# Fitting a minibinder to a fungal YceI-like protein

The surface in question is a patch formed by a short helix, nearby loops and parts of several strands, where nonpolar side chains mingle with acidic ones. It belongs to a lipid/polyisoprenoid-binding YceI-like domain-containing protein from Sordariomyceta, and the sequence shown may be just one domain of it.

Target: MDFTGPEPKLTHIANMRVNLEPSISAGQTPAGIKQWFEISSGFITSPSPTASPQLSLKIQSGGGDYAGVHPEAGFLTLDVSMVAISDDNEFFKFSNTGYVKFDETTTGIITGDKEAKSTQFGGSEVVETVKVNTSSVTWGWLNFATLVGQGRLVVEDGVLVAIEMRLFQVEMKVV

The binder is a 70-residue minibinder with two helices.

Starting design: GSSDEDDLSDEEFRELEKRAILLFFTVDALSRRIRRRRRRRGGRSDYSEEVAELEAELEELRALLRRRRR

Folding the sequences together gives this model.
Amino acid sequence: MDFTGPEPKLTHIANMRVNLEPSISAGQTPAGIKQWFEISSGFITSPSPTASPQLSLKIQSGGGDYAGVHPEAGFLTLDVSMVAISDDNEFFKFSNTGYVKFDETTTGIITGDKEAKSTQFGGSEVVETVKVNTSSVTWGWLNFATLVGQGRLVVEDGVLVAIEMRLFQVEMKVV
Amino acid sequence: GSSDEDDLSDEEFRELEKRAILLFFTVDALSRRIRRRRRRRGGRSDYSEEVAELEAELEELRALLRRRRR
């Protein structure tokens, strides 16, 4: 069998900032150590001013990330549910799953180190698979897209305040 | 040069990371239980000394991990 073929492409389609409230510990549950990060606000926008059409979504409050802490595996698992609304009042449901790999930097952030610093895109491994559900005609293609996120954790004064994400479409048809 | 595949030092730091994470969530759980007991009993708790010792250990681990980031 020959599995030779062209590599898929990643296309940067959006930037996302998800503002977080301080975490609420669920403690040890049958599903493991869990943390709730309420989402207060944020935005999802096109990656450049030249993109057409332009995406401009406001993340609504009431969503959250029900994260799992896995010290032995060395990961924080992510489980995000949130709603965002466009200027035209179009509804977008985001369901993101993924992980943060524990390294020197992310461990400091998760354990509340007052000297913790933000990660950088491509520095610490912050990864999401993103699913979008929307009735938007203009953005209806997002319902069928395979989307991955390259993220970073944003820290201010030792406190995790946001996750920022560069969103990419995985394109299997490359010419 | 040496990078993400460094020797025992890298593995030792990964183990410290695991301990810091476990310790942080242990301290959080114990601290919540101590606050509940103080409200009901109005007195000192044996867990307060244990929590203080665990918090000191956590700060030592944080210090080691911070030096690695530098």

All structures here are computed, and so is every verdict on whether a swap strengthens, weakens or maintains binding; nothing is measured. Each round edits the template, meaning the best design so far. The first template is the starting design, which the modelling cannot place reliably on the target.

## Round 1: L22I

Does it matter where a side chain branches? The binder's Leu22, in the first helix and with no known target partner, becomes its isomer isoleucine.

Result: The swap is predicted to be neutral. Placement remains uncertain, and the template keeps Leu22.

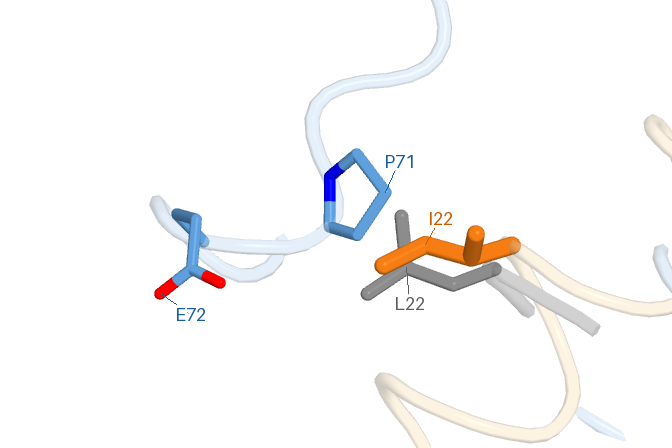
L22I near the target's Pro71 and Glu72, with the old side chain in gray, the new one in orange and target residues in blue. Throughout, dashed lines are the polar contacts of just the one model drawn; the discussion ignores those that don't recur across predictions.

## Round 2: F25A, R32M, R62M and R68E

What happens when the binder gives up a ring and three positive charges? Phe25 and Arg32 lie in its first helix, Arg62 and Arg68 in its second, all without assignable contacts.

Result: The set is predicted to be deleterious and is dropped. With no trustworthy pose, no single swap can be blamed.

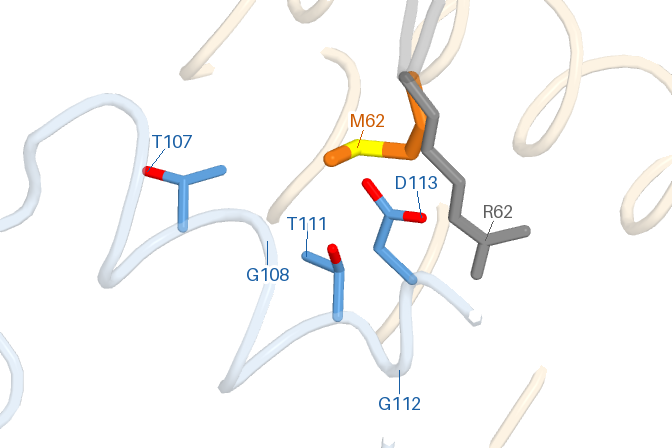
R62M with the target's Thr107, Gly108, Thr111, Gly112 and Asp113.

## Round 3: F25S

Can a small polar side chain stand in for the binder's Phe25? This time the ring alone is replaced, by serine.

Result: A neutral effect is predicted, and Phe25 stays. Neither version docks convincingly, so this says little about what the ring could do in a settled interface.

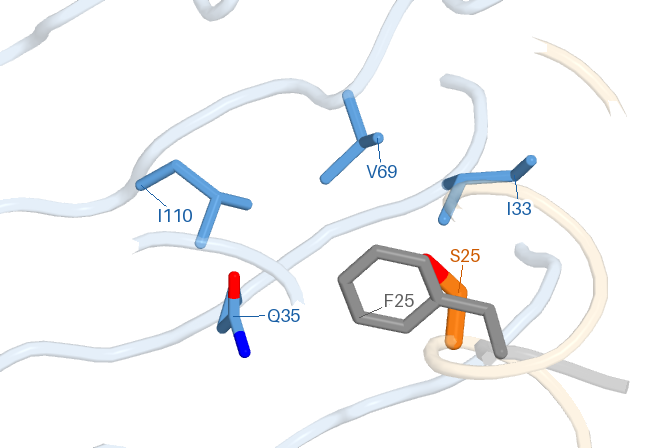
F25S with the target's Ile33, Gln35, Val69 and Ile110.

## Round 4: R66M

Does the binder's Arg66 need its charge? Methionine keeps a long, flexible side chain at this second-helix position but cannot form a salt bridge.

Result: This swap is predicted to be deleterious, so Arg66 is retained. Positive charge may suit the acidic patch, though there is no dependable pose to confirm it.

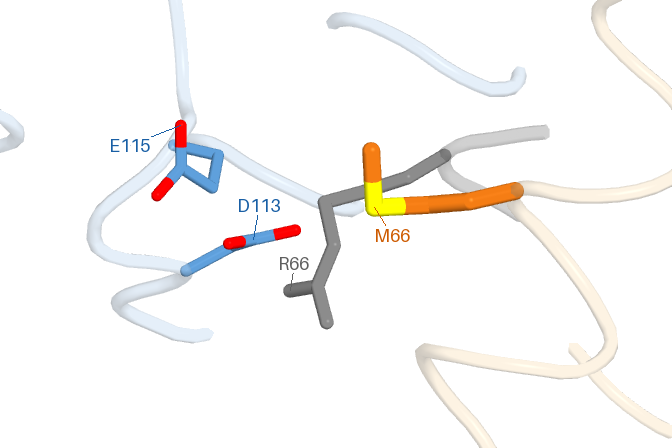
R66M with the target's Asp113 and Glu115.

## Round 5: L65N

What about a polar amide next door? The binder's hydrophobic Leu65, whose partners are unknown, becomes asparagine.

Result: The change is predicted to be neutral. The binder still has no clear seat on the target, and Leu65 remains.

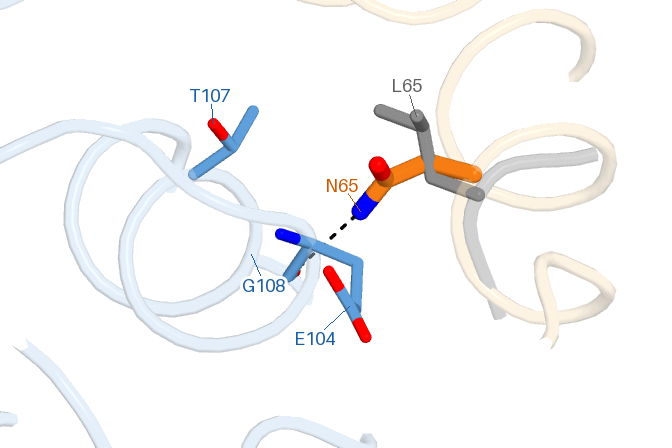
L65N with the target's Glu104, Thr107 and Gly108.

## Round 6: E17L, R66M, R68Y and R69S

How does the binder fare with fewer charges? Glu17 in its first helix and three arginines near the end of its second all become uncharged.

Result: The combination is predicted to be deleterious and is set aside. It includes R66M, already unfavorable alone, and without a reliable pose the other swaps cannot be judged.

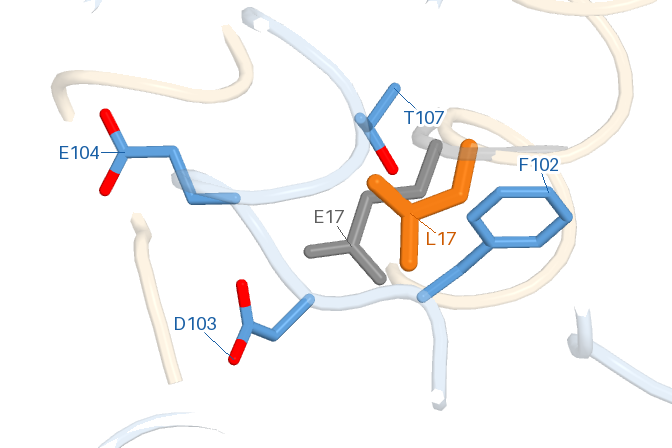
E17L with the target's Phe102, Asp103, Glu104 and Thr107.

## Round 7: F25V

Would a compact hydrophobic residue serve at binder position 25? Valine keeps the nonpolar character of Phe25 with less reach.

Result: Like serine, valine is predicted to be neutral. Docking is still unresolved, and the template is unchanged.

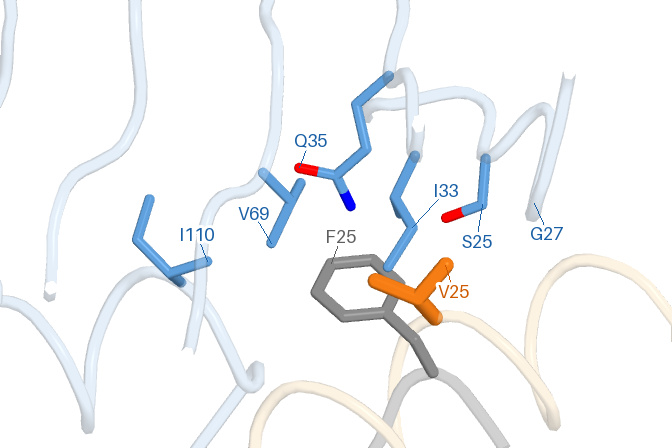
F25V with the target's Ser25, Gly27, Ile33, Gln35, Val69 and Ile110.

## Round 8: E17Q, F24S, R32N and L65K

What does a more polar binder surface do? Glu17 and Arg32 become amides, while the hydrophobic Phe24 and Leu65 become serine and lysine.

Result: Together these are predicted to be deleterious, and none is kept. Losing nonpolar surface might be the cost, but no credible complex is available to show it.

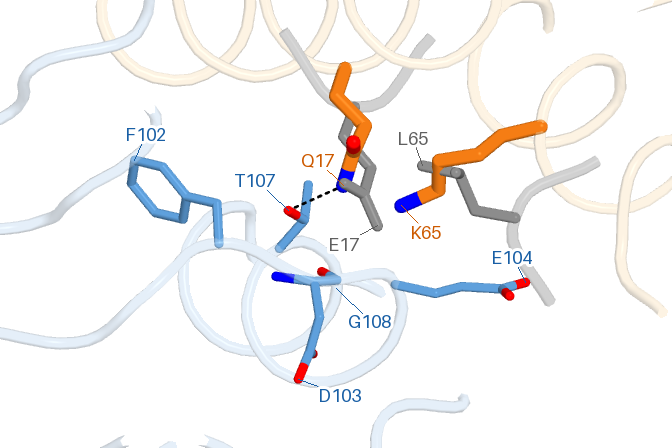
E17Q and L65K with the target's Phe102, Asp103, Glu104, Thr107 and Gly108.

## Round 9: R62E, L65Y, R66H and R69N

Can one face of the binder's second helix be rebuilt? Three arginines give way to glutamate, histidine and asparagine, and Leu65 becomes tyrosine.

Result: The rebuilt face is predicted to be deleterious and is discarded. The pose remains uncertain, although every variant so far that replaces Arg66 has fared worse.

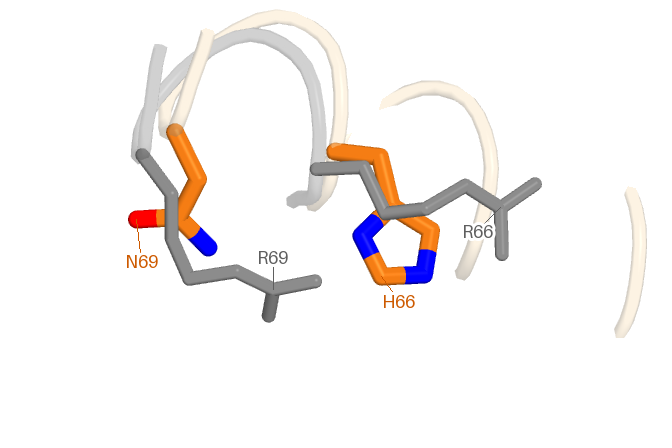
R69N and R66H, with the earlier binder overlaid on the edited model and no target residue near enough to draw.

## Round 10: K18D

What if one charge is reversed? The binder's Lys18, in the first helix and without established contacts, becomes a short, acidic aspartate.

Result: The reversal is predicted to be deleterious, and Lys18 stays. Repulsion from the acidic surface is plausible, but only a guess without a firm pose.

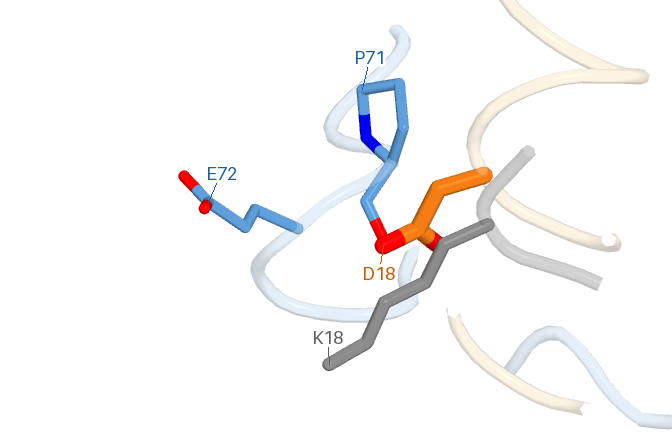
K18D with the target's Pro71 and Glu72.

## Round 11: R62H

How does histidine do at binder position 62? It replaces a long, charged arginine of unknown contacts with a compact ring that can donate or accept hydrogen bonds.

Result: The swap is predicted to be beneficial and gives a new template, now with a defined pose. His62 hydrogen-bonds to the target's Thr111 and packs against Asp113. Its shorter, stiffer side chain may fit the end of the target helix better than arginine. Methionine and glutamate appeared here only alongside other swaps, so they offer no clean comparison.

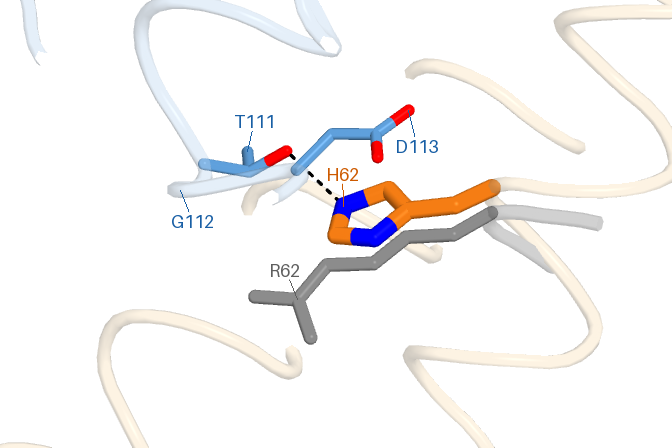
R62H with the target's Thr111, Gly112 and Asp113.

## Round 12: E17I

Is an acid or a hydrocarbon better at binder position 17? Glu17 rests against the target's Asp103 and Thr107 and hydrogen-bonds to the backbone of Glu104, close to that residue's own negative charge.

Result: Isoleucine is predicted to be beneficial and joins the template. Ile17 still touches the target's Asp103 and Thr107 and adds Phe102. The binder's Leu65 picks up Thr107, while Ile21 lets go of it.

Relief from charge repulsion, plus nonpolar packing, probably outweighs the lost hydrogen bond. Leucine and glutamine also removed this charge, but other swaps and the unsettled pose may have hidden any benefit.

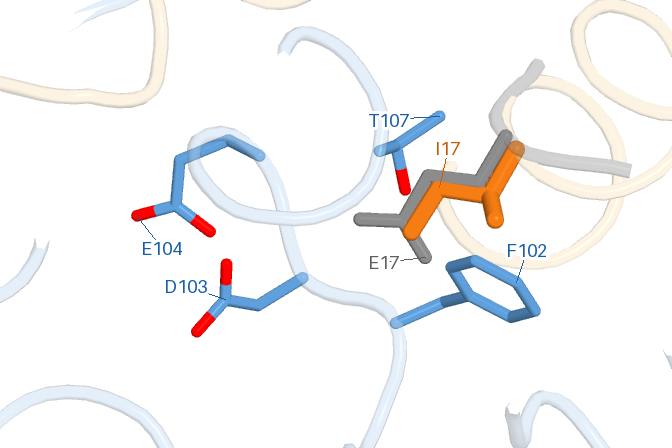
E17I with the target's Phe102, Asp103, Glu104 and Thr107.

## Round 13: F24Q

Can glutamine take over from the binder's Phe24? The ring, on the first helix, lies against the target's Thr111.

Result: This swap is predicted to be strongly deleterious, and Phe24 is kept. Gln24 only grazes Thr111, and the binder shifts. Its Arg14 now meets the target's Pro71 and Glu72, and its Ala20 meets Thr111. Meanwhile the binder's Phe13, Ile17 and Lys18 lose their packing against the target's Glu104, Asp103 and Glu72, respectively. The broad, rigid ring seems to hold the whole helix in position.

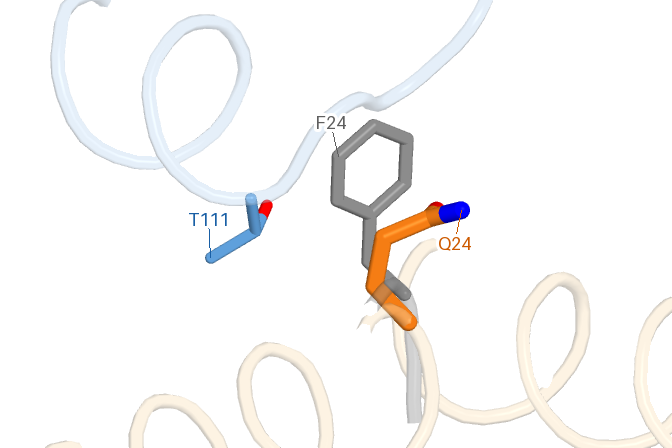
F24Q with the target's Thr111, the earlier binder overlaid on the edited model.

## Round 14: I21M, R32L and R66N

What follows from changing three differently placed binder residues? Ile21 sits against the target's Pro71 and Phe102, Arg32 brushes Ser25 and Gly27, and Arg66 forms salt bridges with Asp113 and Glu115.

Result: The trio is predicted to be strongly deleterious and is rejected. Met21 extends its contacts to the target's Thr107, Ile110 and Thr111, while Leu32 has no lasting partner. Asn66 manages a hydrogen bond to Asp113, but the salt bridges vanish, as does the bond from the binder's His62 to the target's Thr111 backbone.

Losing Arg66 is the leading suspect, in line with round 4, though this round does not isolate it.

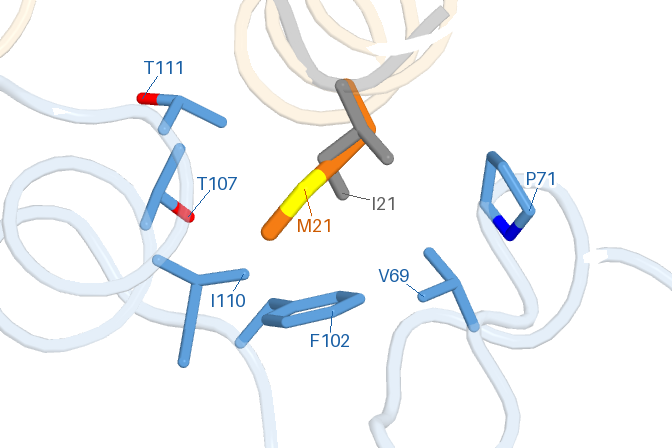
I21M with the target's Val69, Pro71, Phe102, Thr107, Ile110 and Thr111.

## Round 15: K18R, D28E and L65F

What do larger side chains of similar chemistry bring? The binder's Lys18 packs against the target's Pro71 and Glu72, forming a salt bridge with the latter. Binder Asp28 hydrogen-bonds to target Ser25, and binder Leu65 leans on target Glu104 and Thr107.

Result: The three swaps are predicted to be beneficial as a group, and all are carried forward. Arg18, Glu28 and Phe65 keep the same partners, so the contacts do not explain the gain. Extra reach or surface may improve the fit, but no swap can claim the credit alone.

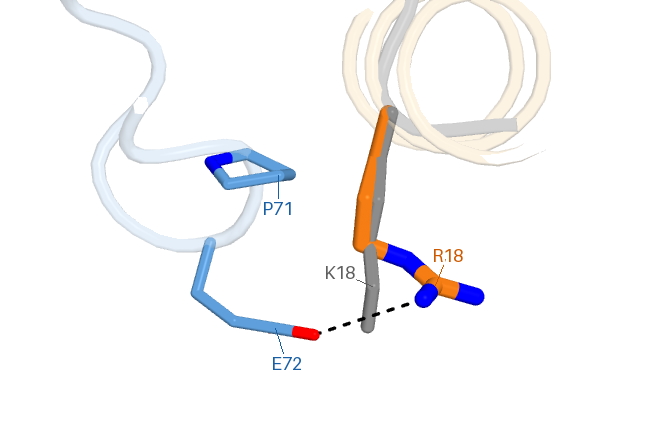
K18R with the target's Pro71 and Glu72.

## Round 16: I21L

Does branching matter at binder position 21? Ile21, nestled against the target's Pro71 and Phe102, becomes leucine.

Result: The exchange is predicted to be neutral, so the template keeps Ile21. Leu21 retains those partners and adds Thr111, and the binder's Arg68 reaches the target's Glu104. The site apparently accepts either isomer, and added contacts need not mean a better design.

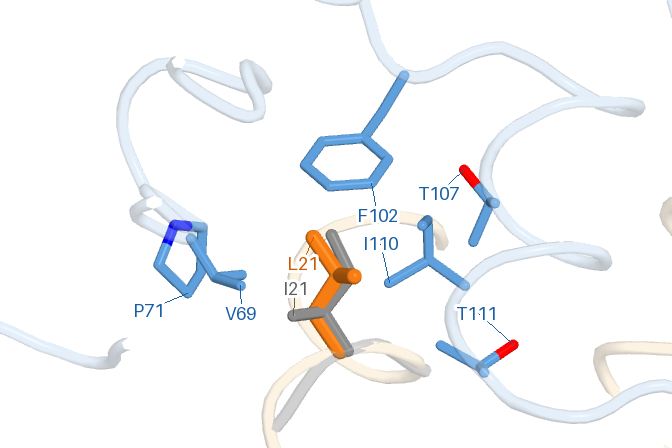
I21L with the target's Val69, Pro71, Phe102, Thr107, Ile110 and Thr111.

## Round 17: L8Y, F13A, I21L and Y47E

What happens when I21L comes with changes to the binder's aromatic residues? Leu8, in a loop, and Tyr47, in the second helix, have no persistent target contacts. Phe13, in the first helix, rests on the target's Glu104, and Ile21 on Pro71 and Phe102.

Result: This set is predicted to be beneficial and becomes the template. Tyr8 packs against the target's Glu104 and hydrogen-bonds to it, while Ala13 hardly reaches it. Leu21 keeps its partners and adds Thr107, and Glu47 still has none. The binder's Arg18 no longer packs against the target's Glu72, though their salt bridge survives.

Tyrosine may suit an acidic partner better than phenylalanine because it offers a hydroxyl as well as a ring. I21L was neutral alone, which points toward the other swaps without separating them.

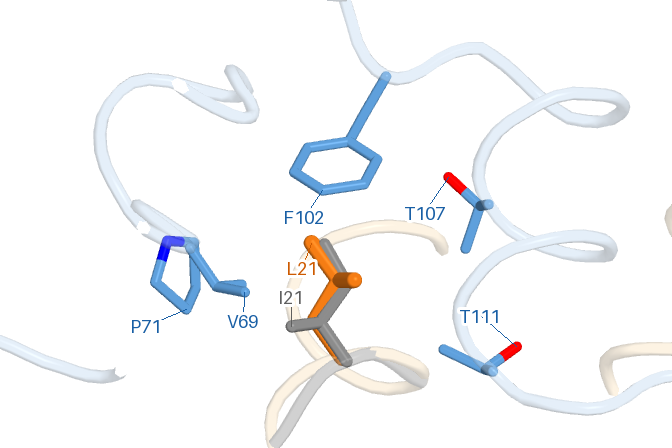
I21L with the target's Val69, Pro71, Phe102, Thr107 and Thr111.

## The final design

The best design overall comes from round 17 and carries L8Y, F13A, E17I, K18R, I21L, D28E, Y47E, R62H and L65F. It is predicted to be far better than the start, with a confidently modelled interface.

Final design: GSSDEDDYSDEEARELIRRALLLFFTVEALSRRIRRRRRRRGGRSDESEEVAELEAELEELHALFRRRRR

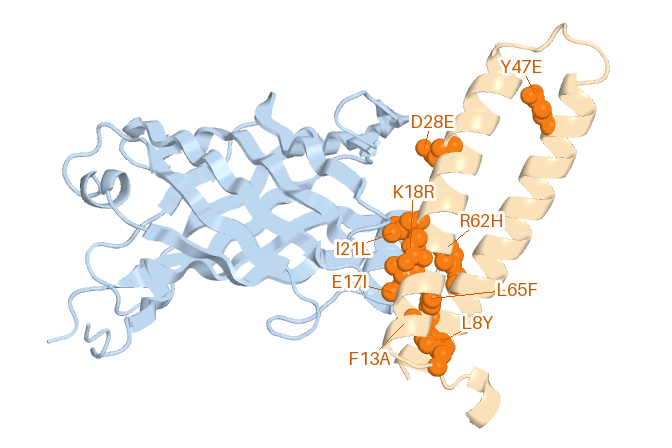
The whole final complex, with the target in pale blue, the binder in pale orange and side chains that differ from the start as orange spheres.

## What this target wants

The predictions favor a nonpolar center on the binder's first helix. Ile17 and a leucine or isoleucine at 21 cover the target's Phe102, Thr107 and Pro71, with Leu22 also on Pro71 and Phe24 on Thr111. Binder Phe25 lies against target Ile33, Gln35 and Val69, but its importance is open, since it was varied only before the pose settled.

Around that center, they favor positive charges and hydrogen-bonding groups. The binder's Arg18 pairs with the target's Glu72, whose backbone also bonds to binder Arg14. On the second helix, Arg66 bridges to the target's Asp113 and Glu115, and the compact His62 bonds to Thr111. The target's Glu104 is flanked by the binder's Tyr8, Phe65 and Arg69.

The changes to avoid, by these predictions, are an acid at binder position 17 or 18, a flexible polar residue in place of Phe24, and the loss of positive charge at position 66.